Mutating a nanobody against ribosomal protein uL22

The target was large ribosomal subunit protein uL22.

Target sequence: MANGHRSQIKRERNAVKDTRPSAKLSYARVSVQKACFVLDAIRGKSLDEALAIVMYNPRYASSIIEKLLKSAAANAENNNGMDPSKLYVEECYANKGPTMKRVHPRAQGRAYRIEKRMSHITVVLNER

Starting nanobody, numbered sequentially along the chain: EVQLLESGGGEVQPGGSLRLSCAASGFTFSKHAMSWYRQAPGKQREWVSTIFRGGGAAYAESVKGRFTISRDNAKNTLYLQMSSLRAEDTAVYYCAADRSESWYGSGPYDEDNYYWGQGTLVTVKP

The predicted pose of the binder on its target:
């Protein structure tokens, strides 16, 4: 009963497909914290306003999110037939990715580690 | 044969105002993001402002609160209202049209993605 119930729930969730146009970048070389700073500024904004925000922002995360916005907009227009003038950022988030660790030689012959944080970033658009 | 014709430049005192215009032809104006750039003598051309197809506008930090970009799609004209002008605003101002008809545009830093006007000189007296 429990396994069948869990299978039925999964099947029902899969049947309710999220058809909203979106774009995702896995393993972005930016921390979740830095990505979220930019994402918080664009959440709920029209596509035009979100693009304006990220173009002004010199942060590396802004260039990544600009590309995601453009990709999601292209998906909305090409795959969903949506009107770009009505698009807005309905949902956006970043999840922690792996931490990339590098070994840096020291003058005394000892090594130490340098951590490079990564994230998985998603932007979802919809018509308003 | 895309044409972008800037006008409205001139000399002005510090604190003064000017309105630049750019008459566009040879493309479907309403489908393109439009921008202003400027170049002071001896400096690289720098981005000033962009207005997207839907009217969303972005400004360089040095001009925020002083400059307003606008467009009139019925007249195929781009505008830049400049106020509180400073000596550092002295430059040739260029109208630029993003070549792409995509809603998201090409971004402000790849000059090969734009059609360019000839420029109009703005001089703010010392």
């Amino acid at each position: 009963m429990a396994n069948g119930h869990r299978s039925q729930i999964k099947r029902e969730r899969n049947a309710v497909k999220d058809t909203r146009p979106s774009a995702k970048l896995s393993y972005a070389r930016v921390s979740v914290q830095k990505a979220c700073f930019v994402l918080d500024a664009i959440r709920g904004k029209s596509l035009d306003e979100a693009l304006a925000i990220v173009m002004y922002n010199p942060r590396y995360a802004s260039s990544i999110i600009e590309k995601l916005l453009k990709s999601a907009a292209a998906n909305a227009e090409n795959n969903n037939g949506m009107d770009p003038s009505k698009l807005y950022v309905e949902e956006c988030y970043a999840n922690k990715g792996p931490t990339m660790k590098r070994v840096h030689p020291r003058a005394q012959g000892r090594a130490y580690r340098i951590e490079k944080r990564m994230s998985h970033i998603t932007v979802v658009l919809n018509e308003r | 044969e895309v044409q972008l014709l800037e006008s409205g430049g001139g000399e002005v005192q510090p604190g003064g105002s000017l309105r630049l215009s750019c008459a566009a032809s040879g493309f479907t104006f309403s489908k393109h993001a439009m921008s202003w750039y400027r170049q002071a003598p001896g400096k690289q051309r720098e981005w000033v402002s962009t207005i997207f197809r839907g009217g969303g506008a972005a400004y360089a930090e040095s001009v925020k609160g002083r400059f307003t970009i606008s467009r009139d799609n019925a007249k195929n004209t781009l505008y830049l209202q400049m106020s509180s002008l400073r000596a550092e605003d002295t430059a040739v101002y260029y109208c630029a049209a993003d070549r792409s008809e995509s809603w998201y545009g090409s971004g402000p830093y790849d000059e090969d993605n734009y059609y360019w006007g000839q420029g109009t000189l703005v001089t703010v007296k010392p």

Every structure and outcome described here was predicted by computation, and none was measured.

1. Y109V in the binder's CDR3 was expected to leave affinity for the target about the same. The tyrosine had only grazed target M55, and the smaller valine made no lasting contact with the target. The ring apparently contributed little at this stage, so little was lost by removing it. The starting design remained the current lead.

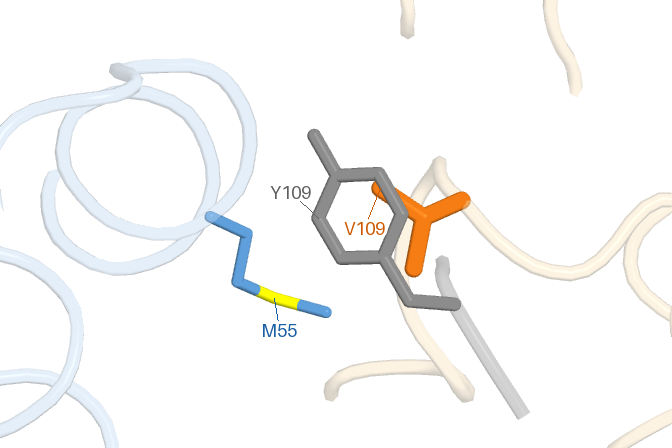
Binder mutation Y109V beside target M55, with the old side chain in gray, the new one in orange and the target in blue. In every panel, a dashed line is a polar contact in that particular model; the text follows the consensus of the predictions, so the two can differ.

2. Predicted binding after Y104N, also in CDR3, was worse than that of the current lead. The tyrosine had rested against target L51 and K70, whereas the asparagine mutant could not be placed reliably on the target. A leucine and the hydrocarbon stem of a lysine offer a nonpolar surface, which a short, polar amide would probably cover poorly. Binder Y104 was retained.

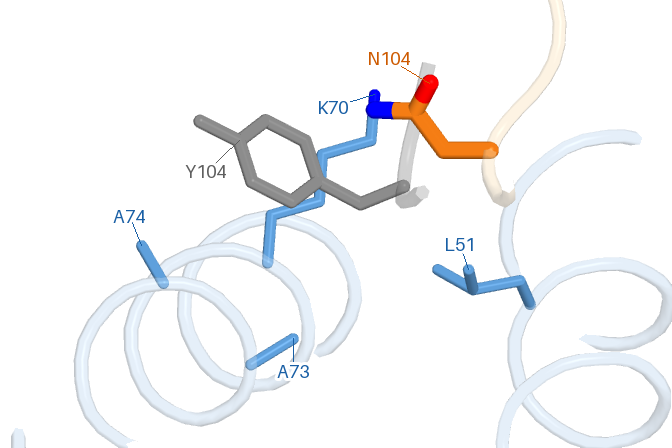
Binder mutation Y104N with target L51, K70, A73 and A74.

3. The computed affinity conferred by A58M in CDR2 and P108Y in CDR3 trailed that of the current lead. Binder A58 had lain against target A52 and Y56, and binder P108 against target M55. The double mutant had no well-defined binding position. Larger side chains may have crowded these close contacts, or the loss of proline may have loosened the loop, but the two mutations could not be judged separately. Neither was kept.

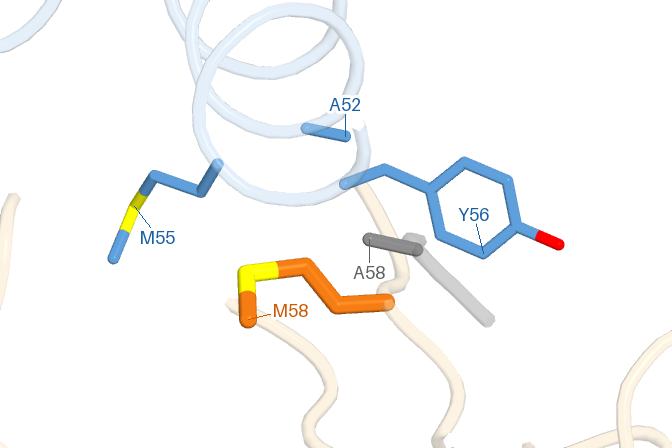
Binder mutation A58M with target A52, M55 and Y56.

4. In terms of modelled binding, G54Y and G56H together made the binder inferior to the current lead. In CDR2, the backbone of G54 had formed a hydrogen bond to target D48, and G56 had lightly touched the same residue. No dependable arrangement of the complex emerged for the mutant. Glycine permits tight turns and close approaches, so a ring at either position might have disturbed the loop's fit around target D48. Both glycines stayed.

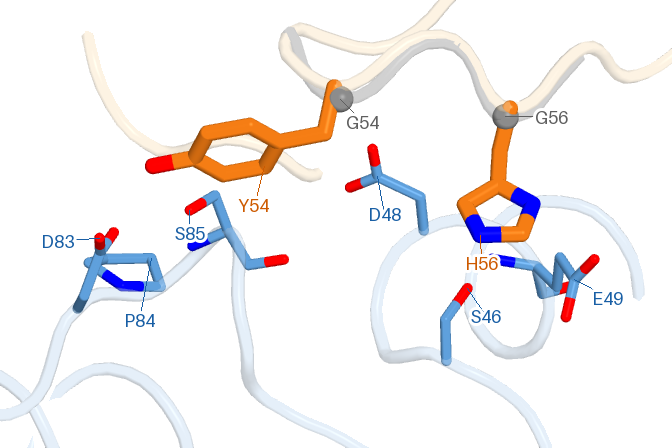
Binder mutations G54Y and G56H, laid onto the earlier design's pose, with target S46, D48, E49, D83, P84 and S85.

5. Predicted binding of the target improved greatly after S106T in CDR3. Neither the serine nor the threonine touched the target consistently, so the contacts did not explain the gain. Threonine branches close to the backbone and may have steadied the loop in a useful shape, although this was only conjecture. The S106T mutant became the current lead.

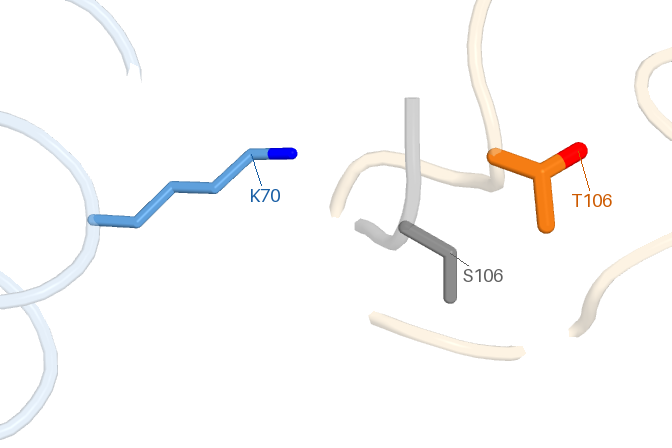
Binder mutation S106T with target K70.

6. The computed effect of S35H in CDR1 and Y59F in CDR2 on binding was strongly detrimental. Binder residue 35 made only marginal contact with target Y56, whether it was serine or histidine. Binder Y59 had brushed target N57, and phenylalanine, lacking the hydroxyl, kept no stable contact. These small differences did not account for so large a loss, and neither mutation could be blamed alone. Both were discarded.

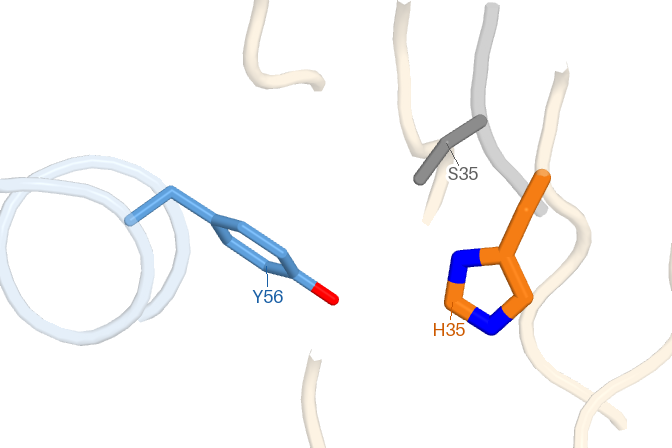
Binder mutation S35H with target Y56.

7. D98Y and Y104R in the binder's CDR3 were expected to lower affinity for the target sharply. In the current lead, D98 had just reached target Y56, while Y104 had sat against target L47 and L51. The mutant's position on the target was uncertain. A charged arginine would plausibly suit these leucines poorly, in line with the result for asparagine, but the bulky replacement of binder D98 could also have contributed. The pair was not carried forward.

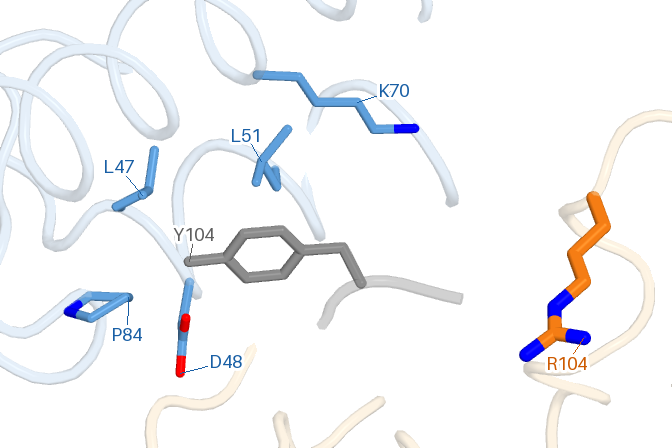
Binder mutation Y104R, laid onto the earlier design's pose, with target L47, D48, L51, K70 and P84.

8. Modelled binding after G55Q in CDR2 and Y104W in CDR3 was better than that of the current lead. Glutamine, like the glycine before it, only skimmed target D48. Tryptophan preserved the tyrosine's contacts with target L47 and L51, extended them to K70, A73 and P84, and formed a hydrogen bond to D48. Its indole offers a broad nonpolar face and an NH donor, a reasonable match for a hydrophobic patch bordered by an acid. Elsewhere, binder A58 settled against target E49, and binder K64 formed a salt bridge with that glutamate. The contacts changed most at position 104, but the gain could be assigned only to the pair. Both mutations joined S106T in the current lead.

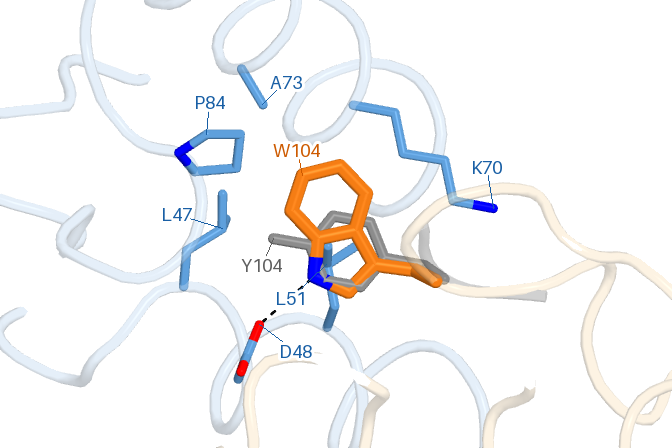
Binder mutation Y104W with target L47, D48, L51, K70, A73 and P84.

9. The predicted affinity conferred by G54E in CDR2 fell short of that of the current lead. The glycine had made glancing contact with target D48 and S85. Glutamate packed against S85, but the backbone hydrogen bond from binder G56 to target D48 disappeared. The new carboxylate may have been repelled by D48, or the turn may have needed glycine, which would also fit the earlier mutant containing G54Y. The mutation was dropped.

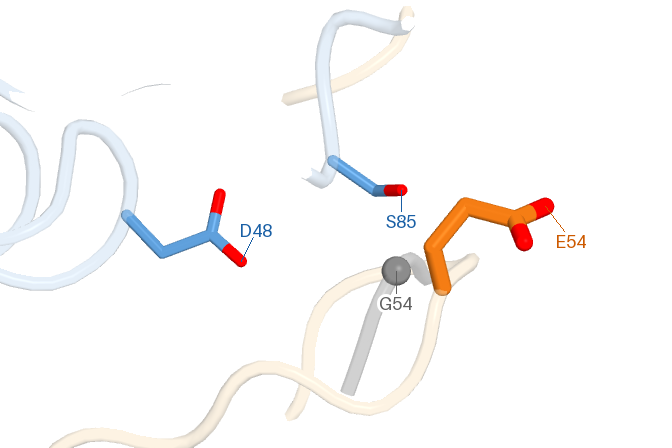
Binder mutation G54E with target D48 and S85.

10. In terms of computed binding, T50W and A58H in CDR2 left the binder far inferior to the current lead. Binder T50 had contacted target Y56, and tryptophan reached A52 and M55 as well. Binder residue 58 shifted from target E49 to A52, while binder Y109 gained packing against target Y56 and a hydrogen bond to its backbone. However, binder W47 lost contact with target N57, binder W104 lost contact with target K70, and the salt bridge from binder K64 to target E49 broke. The added bulk seemed to create local contacts at the expense of the wider fit. Neither mutation was adopted.

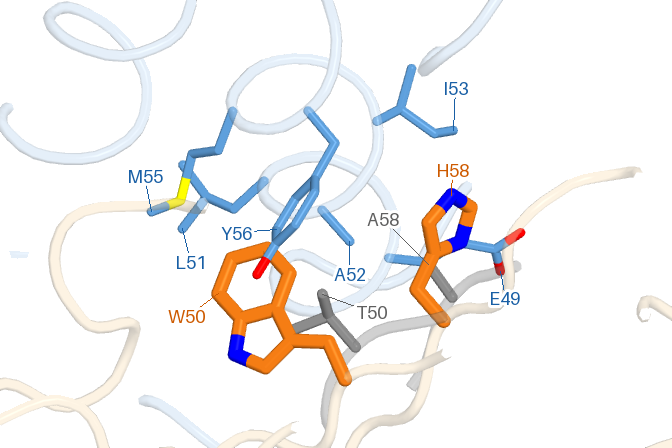
Binder mutations T50W and A58H with target E49, L51, A52, I53, M55 and Y56.

11. Predicted binding of the target deteriorated after T50L alone. Leucine maintained the threonine's contact with target Y56 and added target A52, but binder W104 again parted from target K70. Both larger residues tried at position 50 thus touched more of the target in mutants that fared worse, suggesting that space there was limited. The current lead kept its threonine.

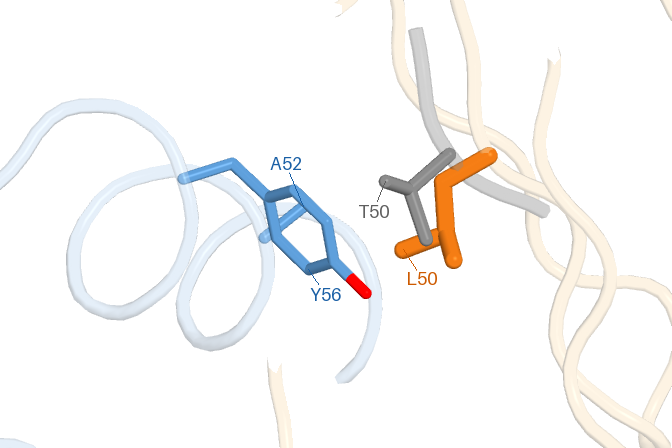
Binder mutation T50L with target A52 and Y56.

12. The modelled effect of the CDR2 mutation G56Y on binding was favorable. The glycine's backbone hydrogen bond to target D48 gave way to packing of the tyrosine against target D48 and E49. Binder W47 lost contact with target N57, and target E49 lost both its contact with binder A58 and its salt bridge with binder K64. Acidic side chains have methylene groups on which a ring can rest, and this new packing presumably outweighed the losses. G56Y was added to the current lead.

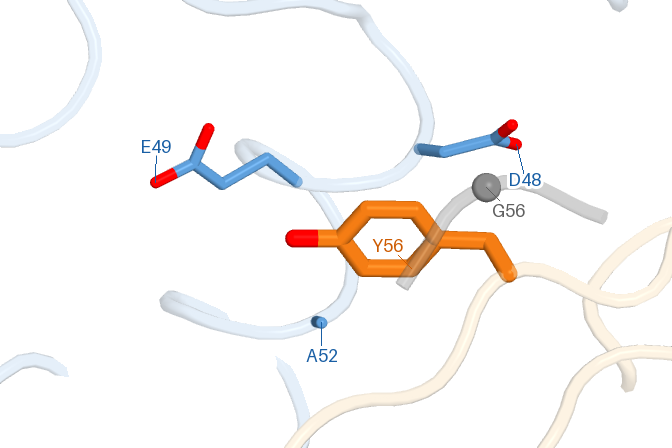
Binder mutation G56Y with target D48, E49 and A52.

13. G107N in the binder's CDR3 was expected to reduce affinity for the target greatly. The glycine had lightly touched target M55 and Y56, whereas asparagine held no persistent contact. Target Y56 lost its hydrogen bond with binder Y114 and gained one with binder T50. New packing also appeared between binder Y56 and target A52, and between binder W103 and target S85. Such scattered changes suggested a shift in how the binder sat, perhaps because the loop relied on the small size or flexibility of glycine. Binder G107 was retained.

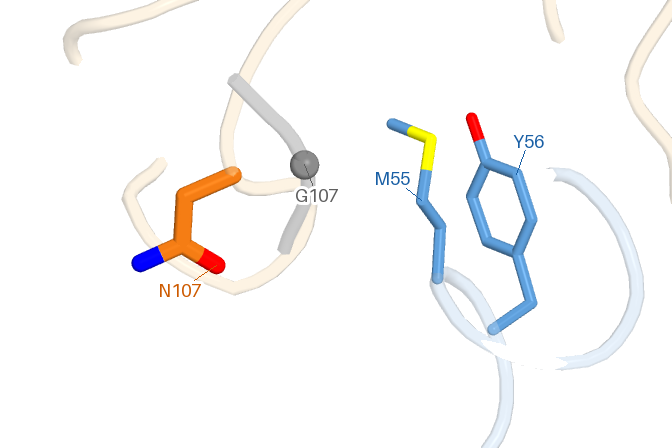
Binder mutation G107N with target M55 and Y56.

14. Predicted binding after W104V was on par with that of the current lead. Tryptophan had covered target L47, L51, A73 and P84 and formed a hydrogen bond to D48, while valine contacted just L51 and K70. Binder F52 also lost contact with target Y56, and binder G105 lost its backbone hydrogen bond to target K70. The neighboring binder W103, however, gained packing against target D48 and S85 and a hydrogen bond to D48, which may have compensated. Taken with the earlier mutants, this implied that nonpolar character mattered more than size at position 104. The current lead kept W104.

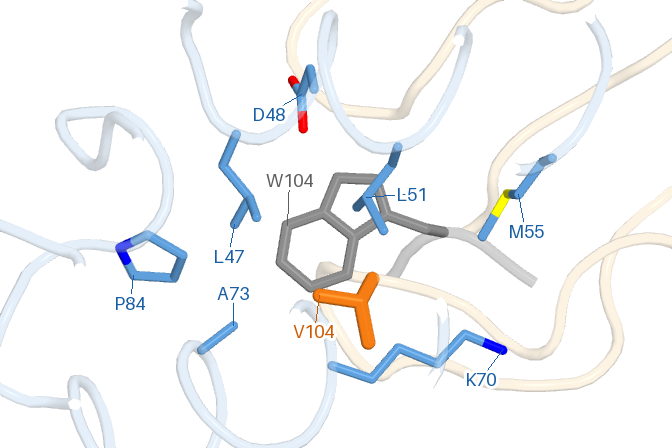
Binder mutation W104V with target L47, D48, L51, M55, K70, A73 and P84.

15. The computed affinity conferred by Y56F in the binder's CDR2 roughly equaled that of the current lead. Phenylalanine lay against target D48 and E49 just as tyrosine had, suggesting that the ring supplied the useful contact and the hydroxyl was dispensable. The current lead was left unchanged.

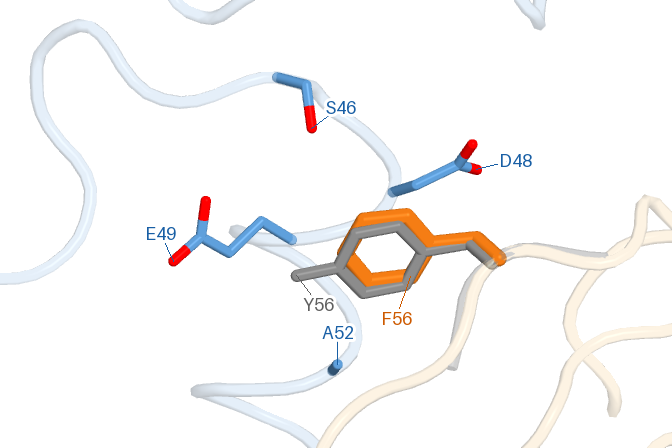
Binder mutation Y56F with target S46, D48, E49 and A52.

The best design overall combined G55Q, G56Y, Y104W and S106T. It was predicted to bind far better than the starting nanobody, and its interface was modelled with confidence.

Final sequence: EVQLLESGGGEVQPGGSLRLSCAASGFTFSKHAMSWYRQAPGKQREWVSTIFRGQYAAYAESVKGRFTISRDNAKNTLYLQMSSLRAEDTAVYYCAADRSESWWGTGPYDEDNYYWGQGTLVTVKP

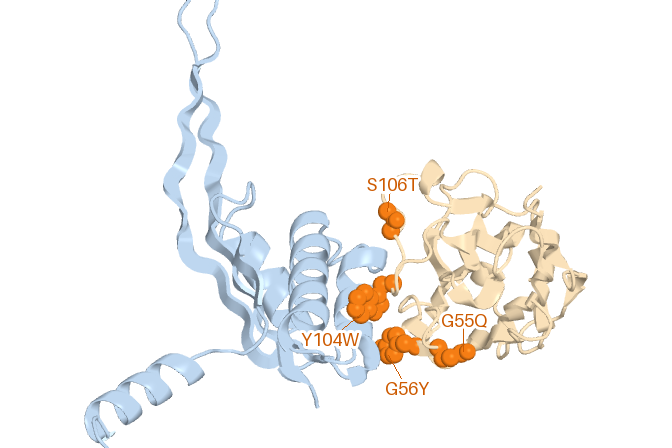
The whole final complex, with the target in pale blue, the binder in pale orange and the side chains that differ from the start as orange spheres.

For this target, the predictions favored a nonpolar side chain at binder position 104, facing the helical patch around target L51. Tryptophan there also reached target L47, A73 and P84 and formed a hydrogen bond to D48, although valine served about as well with W103 beside it. They also favored an aromatic ring, tyrosine or phenylalanine, at binder position 56 against target D48 and E49, and threonine over serine at position 106 for reasons the contacts did not reveal.

Much of the remaining interface gathered around target Y56, which met binder W47, T50, F52 and P108 and shared a hydrogen bond with binder Y114. Binder F52 also covered target D48 and A52, P108 met target M55, Y109 met target S63, and the G105 backbone formed a hydrogen bond to target K70. The predictions favored keeping the binder compact at T50, G54 and G107, and avoiding a short polar residue at 104 or an acid at 54. Arginine at 104 and larger residues at 58 or 108 were also disfavored, but less certainly, since each appeared only alongside another mutation.